# Side-chain substitutions in a minibinder against UPF0102 protein RHE_CH00320

The binding site on UPF0102 protein RHE_CH00320 posed a problem of mixed chemistry. Nonpolar side chains lay among lysines and arginines, so a partner had to cover greasy surface while leaving charged groups paired or in water. The starting design was a helical minibinder of 94 residues.

Target sequence: MGNKDLTVIKRKALRRGRMSEYVAAAFLMLKGYRILALRHRTRLGEIDIVARKGDLTIFVEVKARHGEAAAIDAVSVAAQKRIRAASDLWLARQADQARLSQRYDIIAVMPGRLPRHFPDAF

Starting binder: SNYTPDEQAFLALEALMPLMKGLAEALPNKKAGEAEVAKSEGEFTPKQAKAFVEAVMLMKKGDYKAILDTFSDVTGLNATQKVRDAVVEAMEKQ

Modelled complex:
């Protein structure tokens, strides 16, 4: 059961999505965040990562880049609206919504570099 | 997410290894690792920062078990021995 089952899980993860998103999630875990969702899909939009640290919930867009010197691509106004709409649906389901604060972040994932975390990016 | 706790632990640890490998290839020594962590502007506790640098140096040696021990000590990302063994085996096949 051991290695075979975990290999299937790894292959499934690679087929589902971008390894960049898993790297960003692992980076957030190192920083003390708890991952609540990966690639959260709604009719209104998709959120790459939902994470929490204390009472703060962050909704993260992951960007893959070649180098740190490259300017951060802005999240388009349309994408921002879809991400915010999806996050509103997520928050509406939380029993402790009134105690939570929210933030919209970007994480840039670059080969050979520690990911860059841009809080409150949009 | 439809992943069980074991599956989530495996995926998270598997994602950490390529990150550490890329850093180990890009950063020539411990001092460079310390400089890279410093760019995170205090996002890590001192204990976490030390563990990160140690993990990069252990990755240069290919000591995957020690890396997992290091992460277990500082992240609370506790995986069963089954998951830890699977991660080590996957890394050794690369």
């Amino acid at each position: 059961m051991g290695n075979k089952d975990l290999t299937v899980i790894k292959r499934k993860a690679l087929r589902r999505g971008r390894m960049s998103e898993y790297v960003a999630a692992a980076f957030l875990m190192l920083k003390g965040y708890r991952i609540l969702a990966l690639r959260h899909r709604t009719r209104l939009g998709e959120i790459d990562i939902v994470a929490r640290k204390g009472d703060l919930t962050i909704f993260v867009e992951v960007k893959a880049r070649h180098g740190e010197a490259a300017a951060i691509d802005a999240v388009s106004v349309a994408a921002q609206k879809r991400i915010r709409a999806a996050s509103d649906l997520w928050l509406a389901r939380q029993a402790d919504q009134a105690r939570l604060s929210q933030r919209y972040d970007i994480i840039a994932v670059m080969p050979g570099r520690l990911p860059r975390h841009f809080p409150d990016a949009f | 997410s439809n992943y069980t706790p074991d599956e989530q632990a495996f995926l998270a640890l598997e994602a950490l290894m390529p990150l550490m490998k890329g850093l180990a290839e890009a950063l020539p020594n411990k001092k460079a690792g310390e400089a890279e962590v410093a760019k995170s502007e205090g996002e890590f506790t001192p204990k976490q920062a030390k563990a990160f640098v140690e993990a990069v140096m252990l990755m240069k040696k290919g000591d995957y078990k020690a890396i997992l021990d290091t992460f277990s000590d500082v992240t609370g990302l506790n995986a069963t021995q089954k998951v830890r063994d699977a991660v080590v085996e996957a890394m050794e096949k690369q």

All structures and binding changes came from computation, and none was measured at the bench. Each mutant was built from and compared with the reference, the best design up to that point. Substitutions were carried forward only where stated.

## E to Q at position 89

Changing E to Q at position 89 produced no appreciable change in predicted binding. Binder E89, in helix 5, had only grazed target N3, and glutamine made no lasting contact. The charge appeared to matter little at this edge.

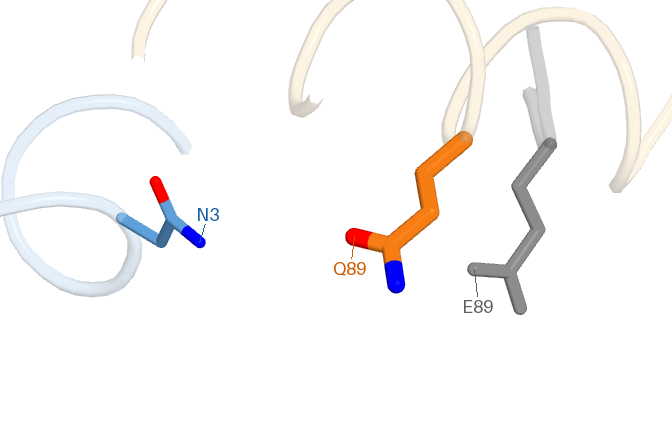
E to Q at position 89 near target N3, with the old side chain gray, the new one orange and the target blue. Here and below, any dashes link polar atoms that lie close in one sampled model; some don't hold up in repeat predictions, and the text doesn't count them.

## F to I at position 44

The substitution of F to I at position 44 greatly reduced predicted affinity. Binder F44 had reached from a loop to lie against target F27 and K31. The mutant could not be placed reliably, so the cause was uncertain, but isoleucine, which branches close to the backbone, may have fitted this loop poorly.

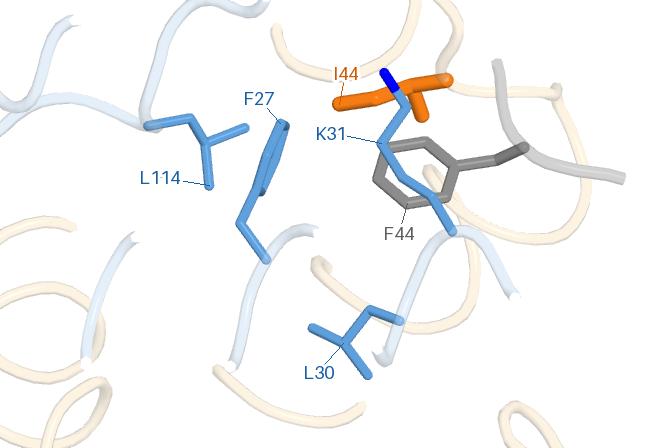
F to I at position 44, with target F27, L30, K31 and L114.

## L to K at position 16

Modelled binding was severely impaired by L to K at position 16. Binder L16, in helix 1, had rested on target A26 and L30, whereas the mutant gave no dependable complex. Burying a charge against these nonpolar residues probably cost too much.

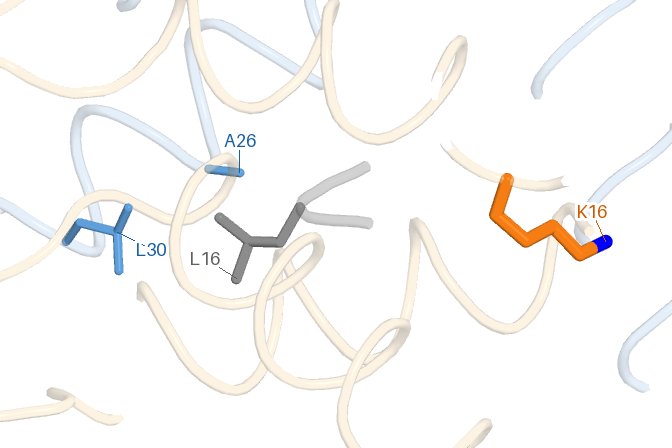
L to K at position 16, overlaid on the reference pose beside target A26 and L30.

## F to Y at position 10

With F to Y at position 10, binding held steady in the model. Binder F10, in helix 1, had packed against target L6, while tyrosine only brushed target T7. The added hydroxyl seemed tolerable but found no evident partner.

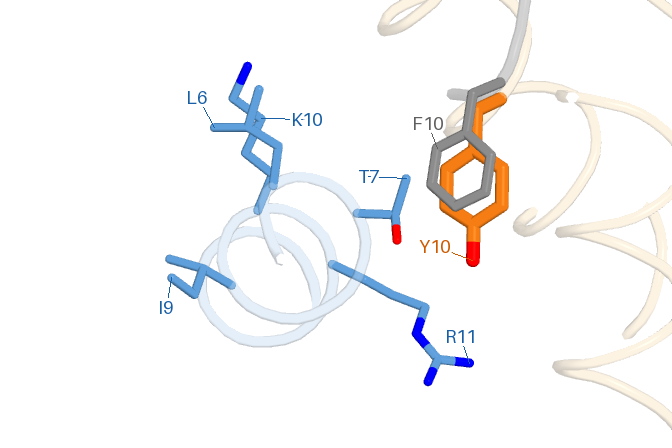
F to Y at position 10, with target L6, T7, I9 and K10.

## A to L at position 86

The mutant with A to L at position 86 was predicted to bind about as strongly as the reference. In helix 5, alanine had scarcely reached target L6. Leucine lay against target N3 and L6, and binder K82 gained a hydrogen bond to the backbone of target M1. These added contacts brought no clear benefit.

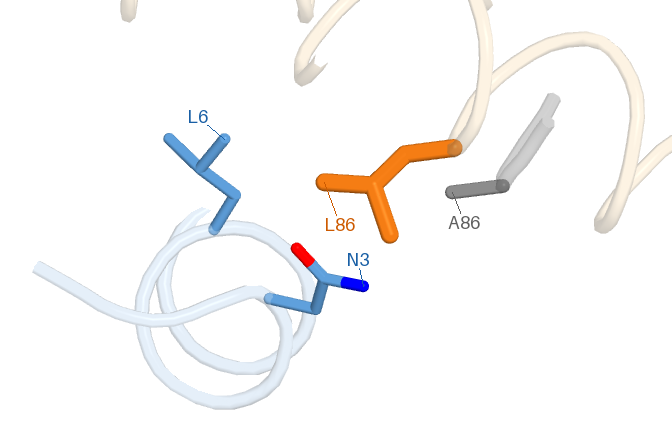
A to L at position 86, with target N3 and L6.

## E to D at position 14 and V to I at position 37

The computed effect of E to D at position 14 with V to I at position 37 was neutral. The shorter acid in helix 1 kept the salt bridge to target K10. In helix 2, isoleucine skimmed target L114 just as valine had.

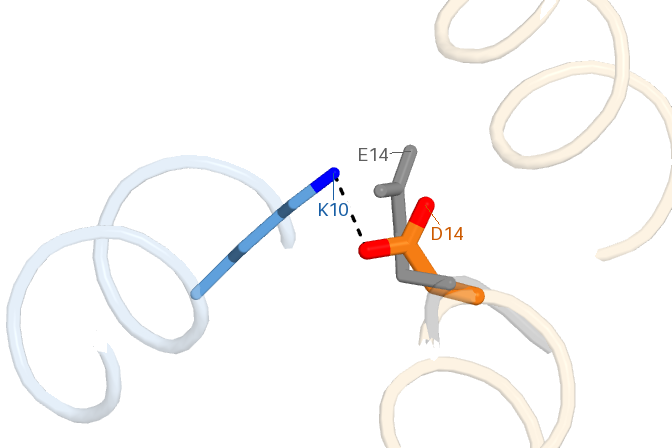
E to D at position 14, with target K10.

## F to V at position 44

Changing F to V at position 44 caused a large predicted regression from the reference. The ring that had met target F27 and K31 was gone, and no reliable complex emerged. Valine shares isoleucine's branching at the beta carbon, suggesting a similar misfit.

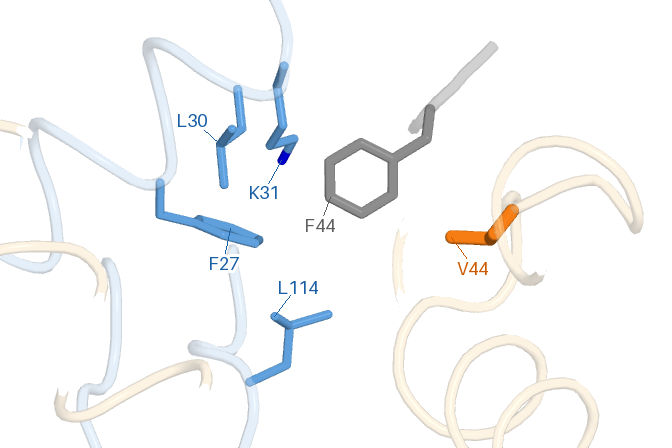
F to V at position 44, overlaid on the reference pose beside target F27, L30, K31 and L114.

## S to H at position 40 and Q to R at position 48

Together, S to H at position 40 and Q to R at position 48 reduced predicted affinity. Binder S40 in helix 2 and Q48 in helix 3 had lightly touched target L114 and L30, respectively. The mutant's placement was uncertain. Extra bulk or positive charge may have interfered, but neither substitution could be blamed alone.

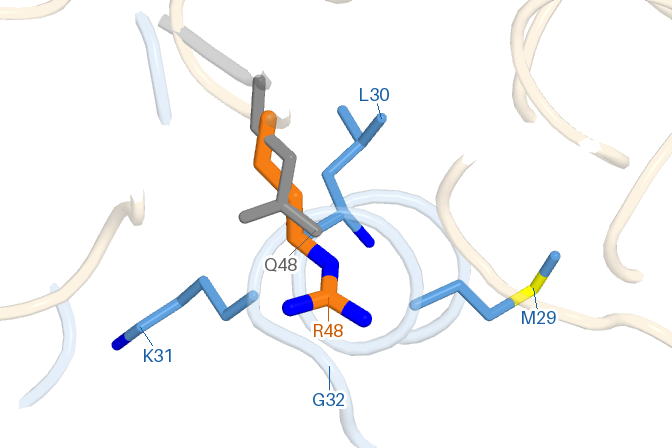
Q to R at position 48, with target M29, L30, K31 and G32.

## E to K at position 89

Predicted binding was preserved under E to K at position 89. Lysine did not maintain glutamate's faint contact with target N3. Acid, amide and base had now performed alike, as expected of a peripheral position.

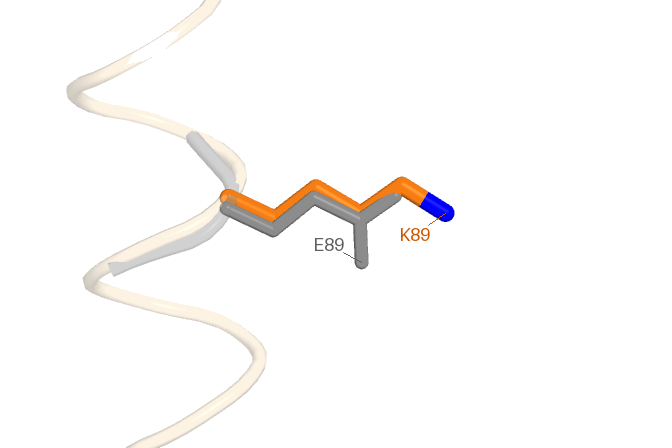
E to K at position 89, with the old binder overlaid on the new pose and no target residue near enough to draw.

## K to E at position 93

After K to E at position 93, modelled binding stayed level. Binder K93, also in helix 5, had just reached target N3, and glutamate found no stable partner. It probably lay too far out to exploit the target's positive charges.

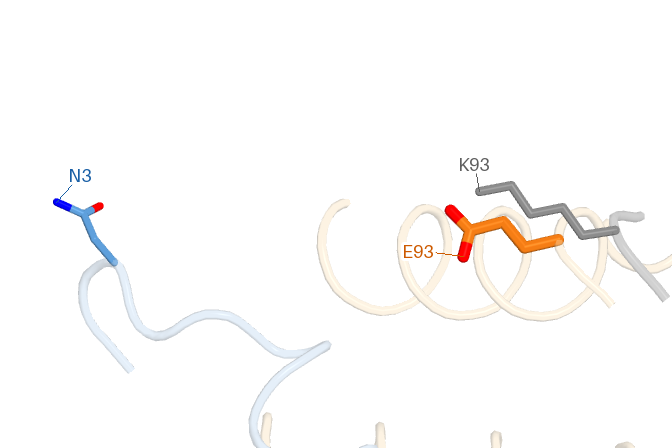
K to E at position 93, with target N3.

## A to G at position 15

The mutant with A to G at position 15 was predicted to bind far more strongly and became the reference. Alanine had pressed against target Y22, whereas glycine lightly met target Y22, V23 and A26. Binder D6 and F10 gained contacts with target I9, and binder E7 with target K12. Glycine usually destabilizes a helix, but removing the methyl group may have let helix 1 settle closer to the target.

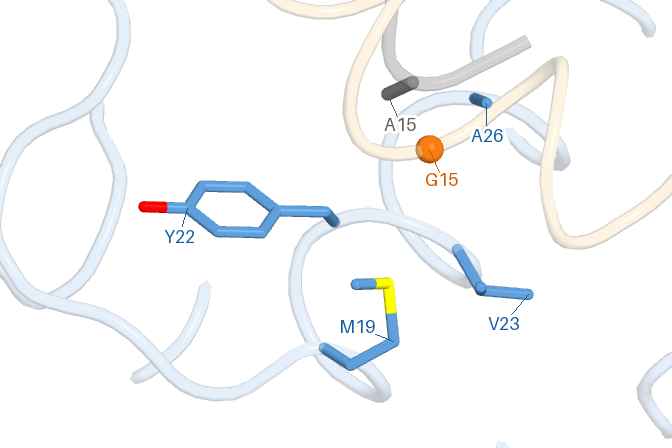
A to G at position 15, with target M19, Y22, V23 and A26.

## N to I at position 2 and L to R at position 16

The effect of N to I at position 2 with L to R at position 16 was a steep reduction in predicted binding. Binder N2, in a loop, had grazed target L36, and binder L16 had lightly touched target A26 and L30. The mutant could not be positioned with confidence. A buried charge at position 16 was again plausible, although the substitutions were not separated.

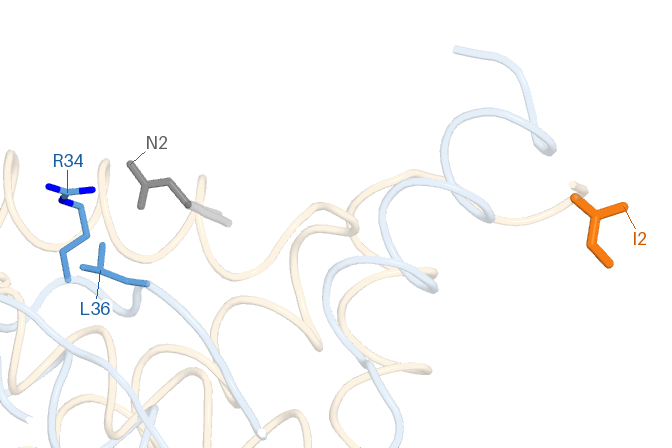
N to I at position 2, overlaid on the reference pose beside target R34 and L36.

## V to F at position 37

Changing V to F at position 37 left predicted binding essentially unchanged. The ring packed against target L114, which valine had hardly reached. Among other shifts, however, binder F52 exchanged target L114 for L30, so gains and losses may have cancelled.

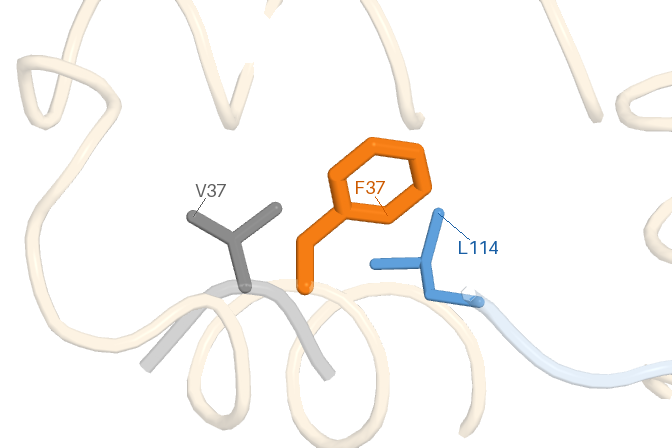
V to F at position 37, with target L114.

## F to I at position 52

The substitution of F to I at position 52 enhanced predicted affinity and was carried forward. In helix 3, phenylalanine had leaned on target L114, while isoleucine only brushed target L30 and L114. Binder E36 gained contact with target R113, and binder T75 lost contact with target M29. These contacts did not readily explain the gain.

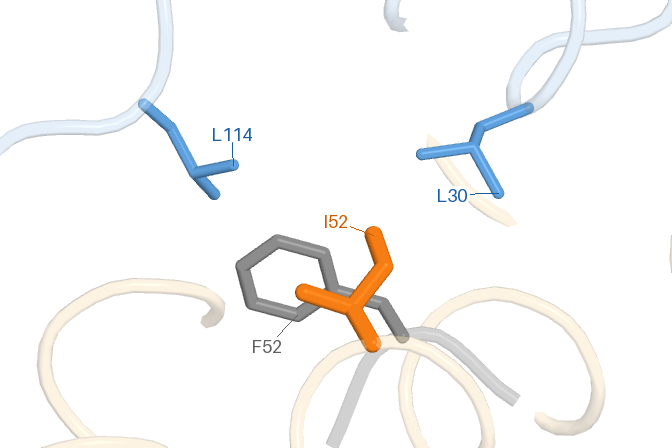
F to I at position 52, with target L30 and L114.

## F to I at position 44, alongside G15 and I52

Modelled binding was again badly impaired by F to I at position 44. In this reference, binder F44 contacted target F27, L30, K31 and L114, spanning a helix and a loop. The mutant had no trustworthy pose, so the retained substitutions had not made isoleucine tolerable.

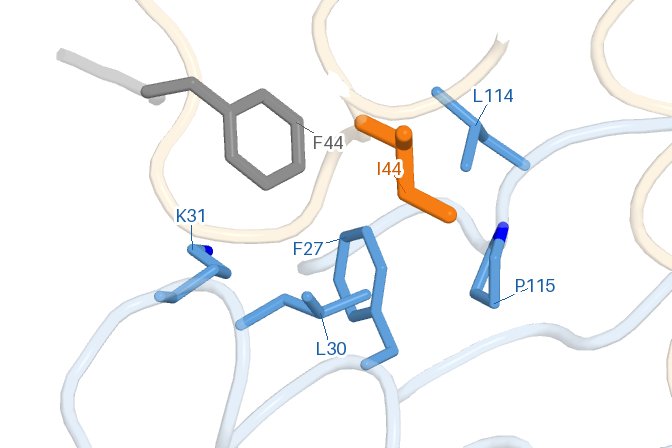
F to I at position 44, overlaid on the reference pose beside target F27, L30, K31 and L114.

## A to I at position 12 and P to E at position 18

With A to I at position 12 and P to E at position 18, predicted binding rose, and both were retained. Alanine had contacted target M29, and isoleucine added target A26 and I35. Glutamate kept proline's contact with target M19 and added target V23. Binder Y3 left target I35, L36 and A37 to form a hydrogen bond with target Y22 and, like binder Q8, rest on target L38. Fuller nonpolar packing or a more regular helix 1 without proline could have helped, but neither substitution was tested alone.

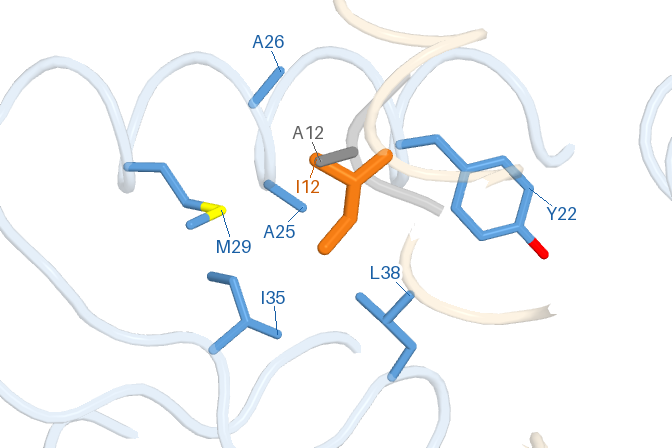
A to I at position 12 near target A26, M29 and I35, with the old binder overlaid on the new pose.

## Q to Y at position 8

The mutant with Q to Y at position 8 was expected to bind about as well as the reference. This helix 1 residue kept its contact with target L38 but lost a hydrogen bond to the backbone of target I35. That bond was apparently dispensable, or the ring compensated for it.

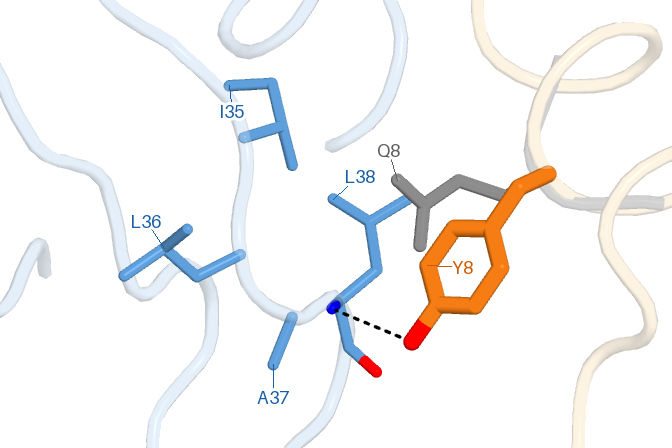
Q to Y at position 8, with target I35, L36, A37 and L38.

## F to S at position 44 and F to Y at position 71

The predicted effect of F to S at position 44 with F to Y at position 71 was neutral. Serine reduced the loop residue's broad packing to a glancing contact with target K31. In helix 4, tyrosine kept target A26 and L30, lost target M29 and formed a hydrogen bond to the backbone of target A26. Binder E43 gained a hydrogen bond to target Y33 and a salt bridge to target R103. These bonds may have offset the missing ring, or serine may have suited the loop better than branched residues.

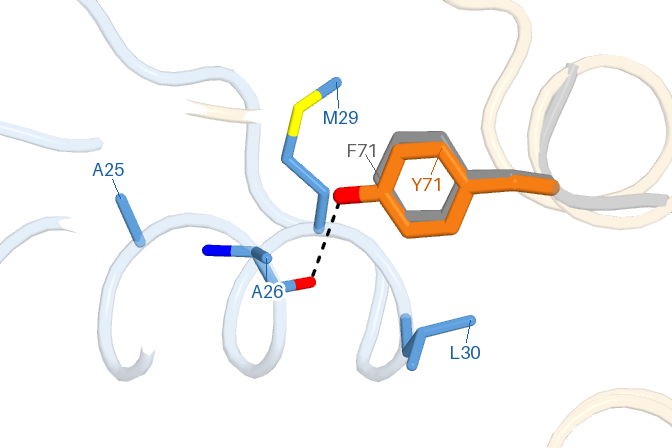
F to Y at position 71, with target A25, A26, M29 and L30.

## E to L at position 18

Changing E to L at position 18 made no clear difference to predicted binding. Both side chains lay against target M19 and V23, suggesting that glutamate served there through its hydrocarbon portion and that its charge was unnecessary.

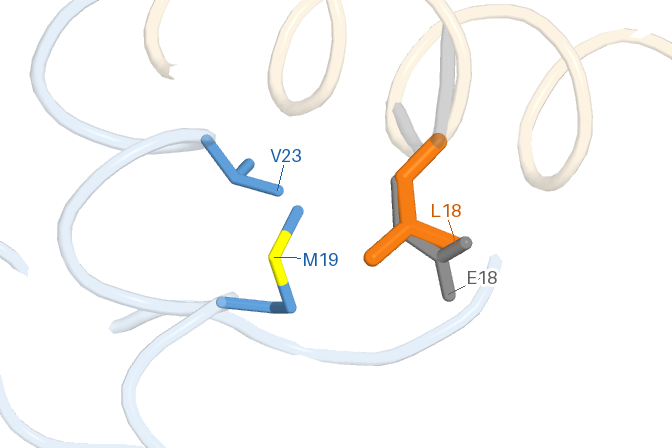
E to L at position 18, with target M19 and V23.

## The combined substitutions

The best design carried A to I at position 12, A to G at position 15, P to E at position 18 and F to I at position 52. It was predicted to bind far better than the starting design, with a confidently modelled interface.

Final binder: SNYTPDEQAFLILEGLMELMKGLAEALPNKKAGEAEVAKSEGEFTPKQAKAIVEAVMLMKKGDYKAILDTFSDVTGLNATQKVRDAVVEAMEKQ

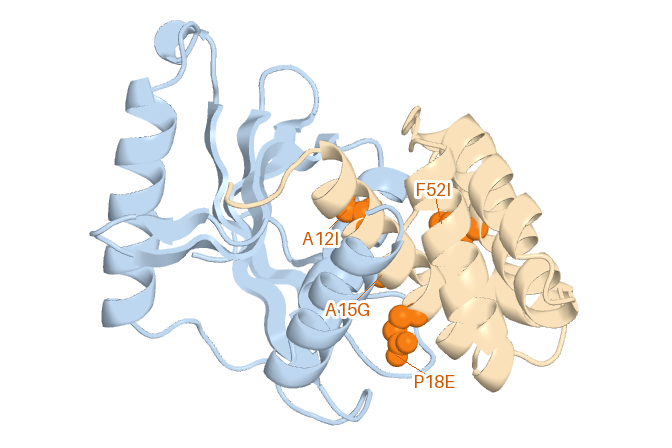
The final complex, with the target pale blue, the binder pale orange and side chains differing from the start as orange spheres.

The predictions favored a largely nonpolar face on binder helix 1. Glycine was preferred to alanine at position 15, opposite target Y22, while binder L11, I12, L16 and L19 covered the surrounding hydrophobic surface. Either acid at position 14 paired with target K10, and either glutamate or leucine served at position 18.

Beyond that helix, the models favored isoleucine over phenylalanine at position 52 and retained aromatic packing at positions 44 and 71, around target L30. Serine at 44 was tolerated in its one test, alongside tyrosine at 71. Extra bulk at 37 or 86 and altered charge at 89 or 93 offered little. The choices the predictions disfavored were histidine at 40 combined with arginine at 48 and, most strongly, a positive charge at 16 or isoleucine or valine at 44.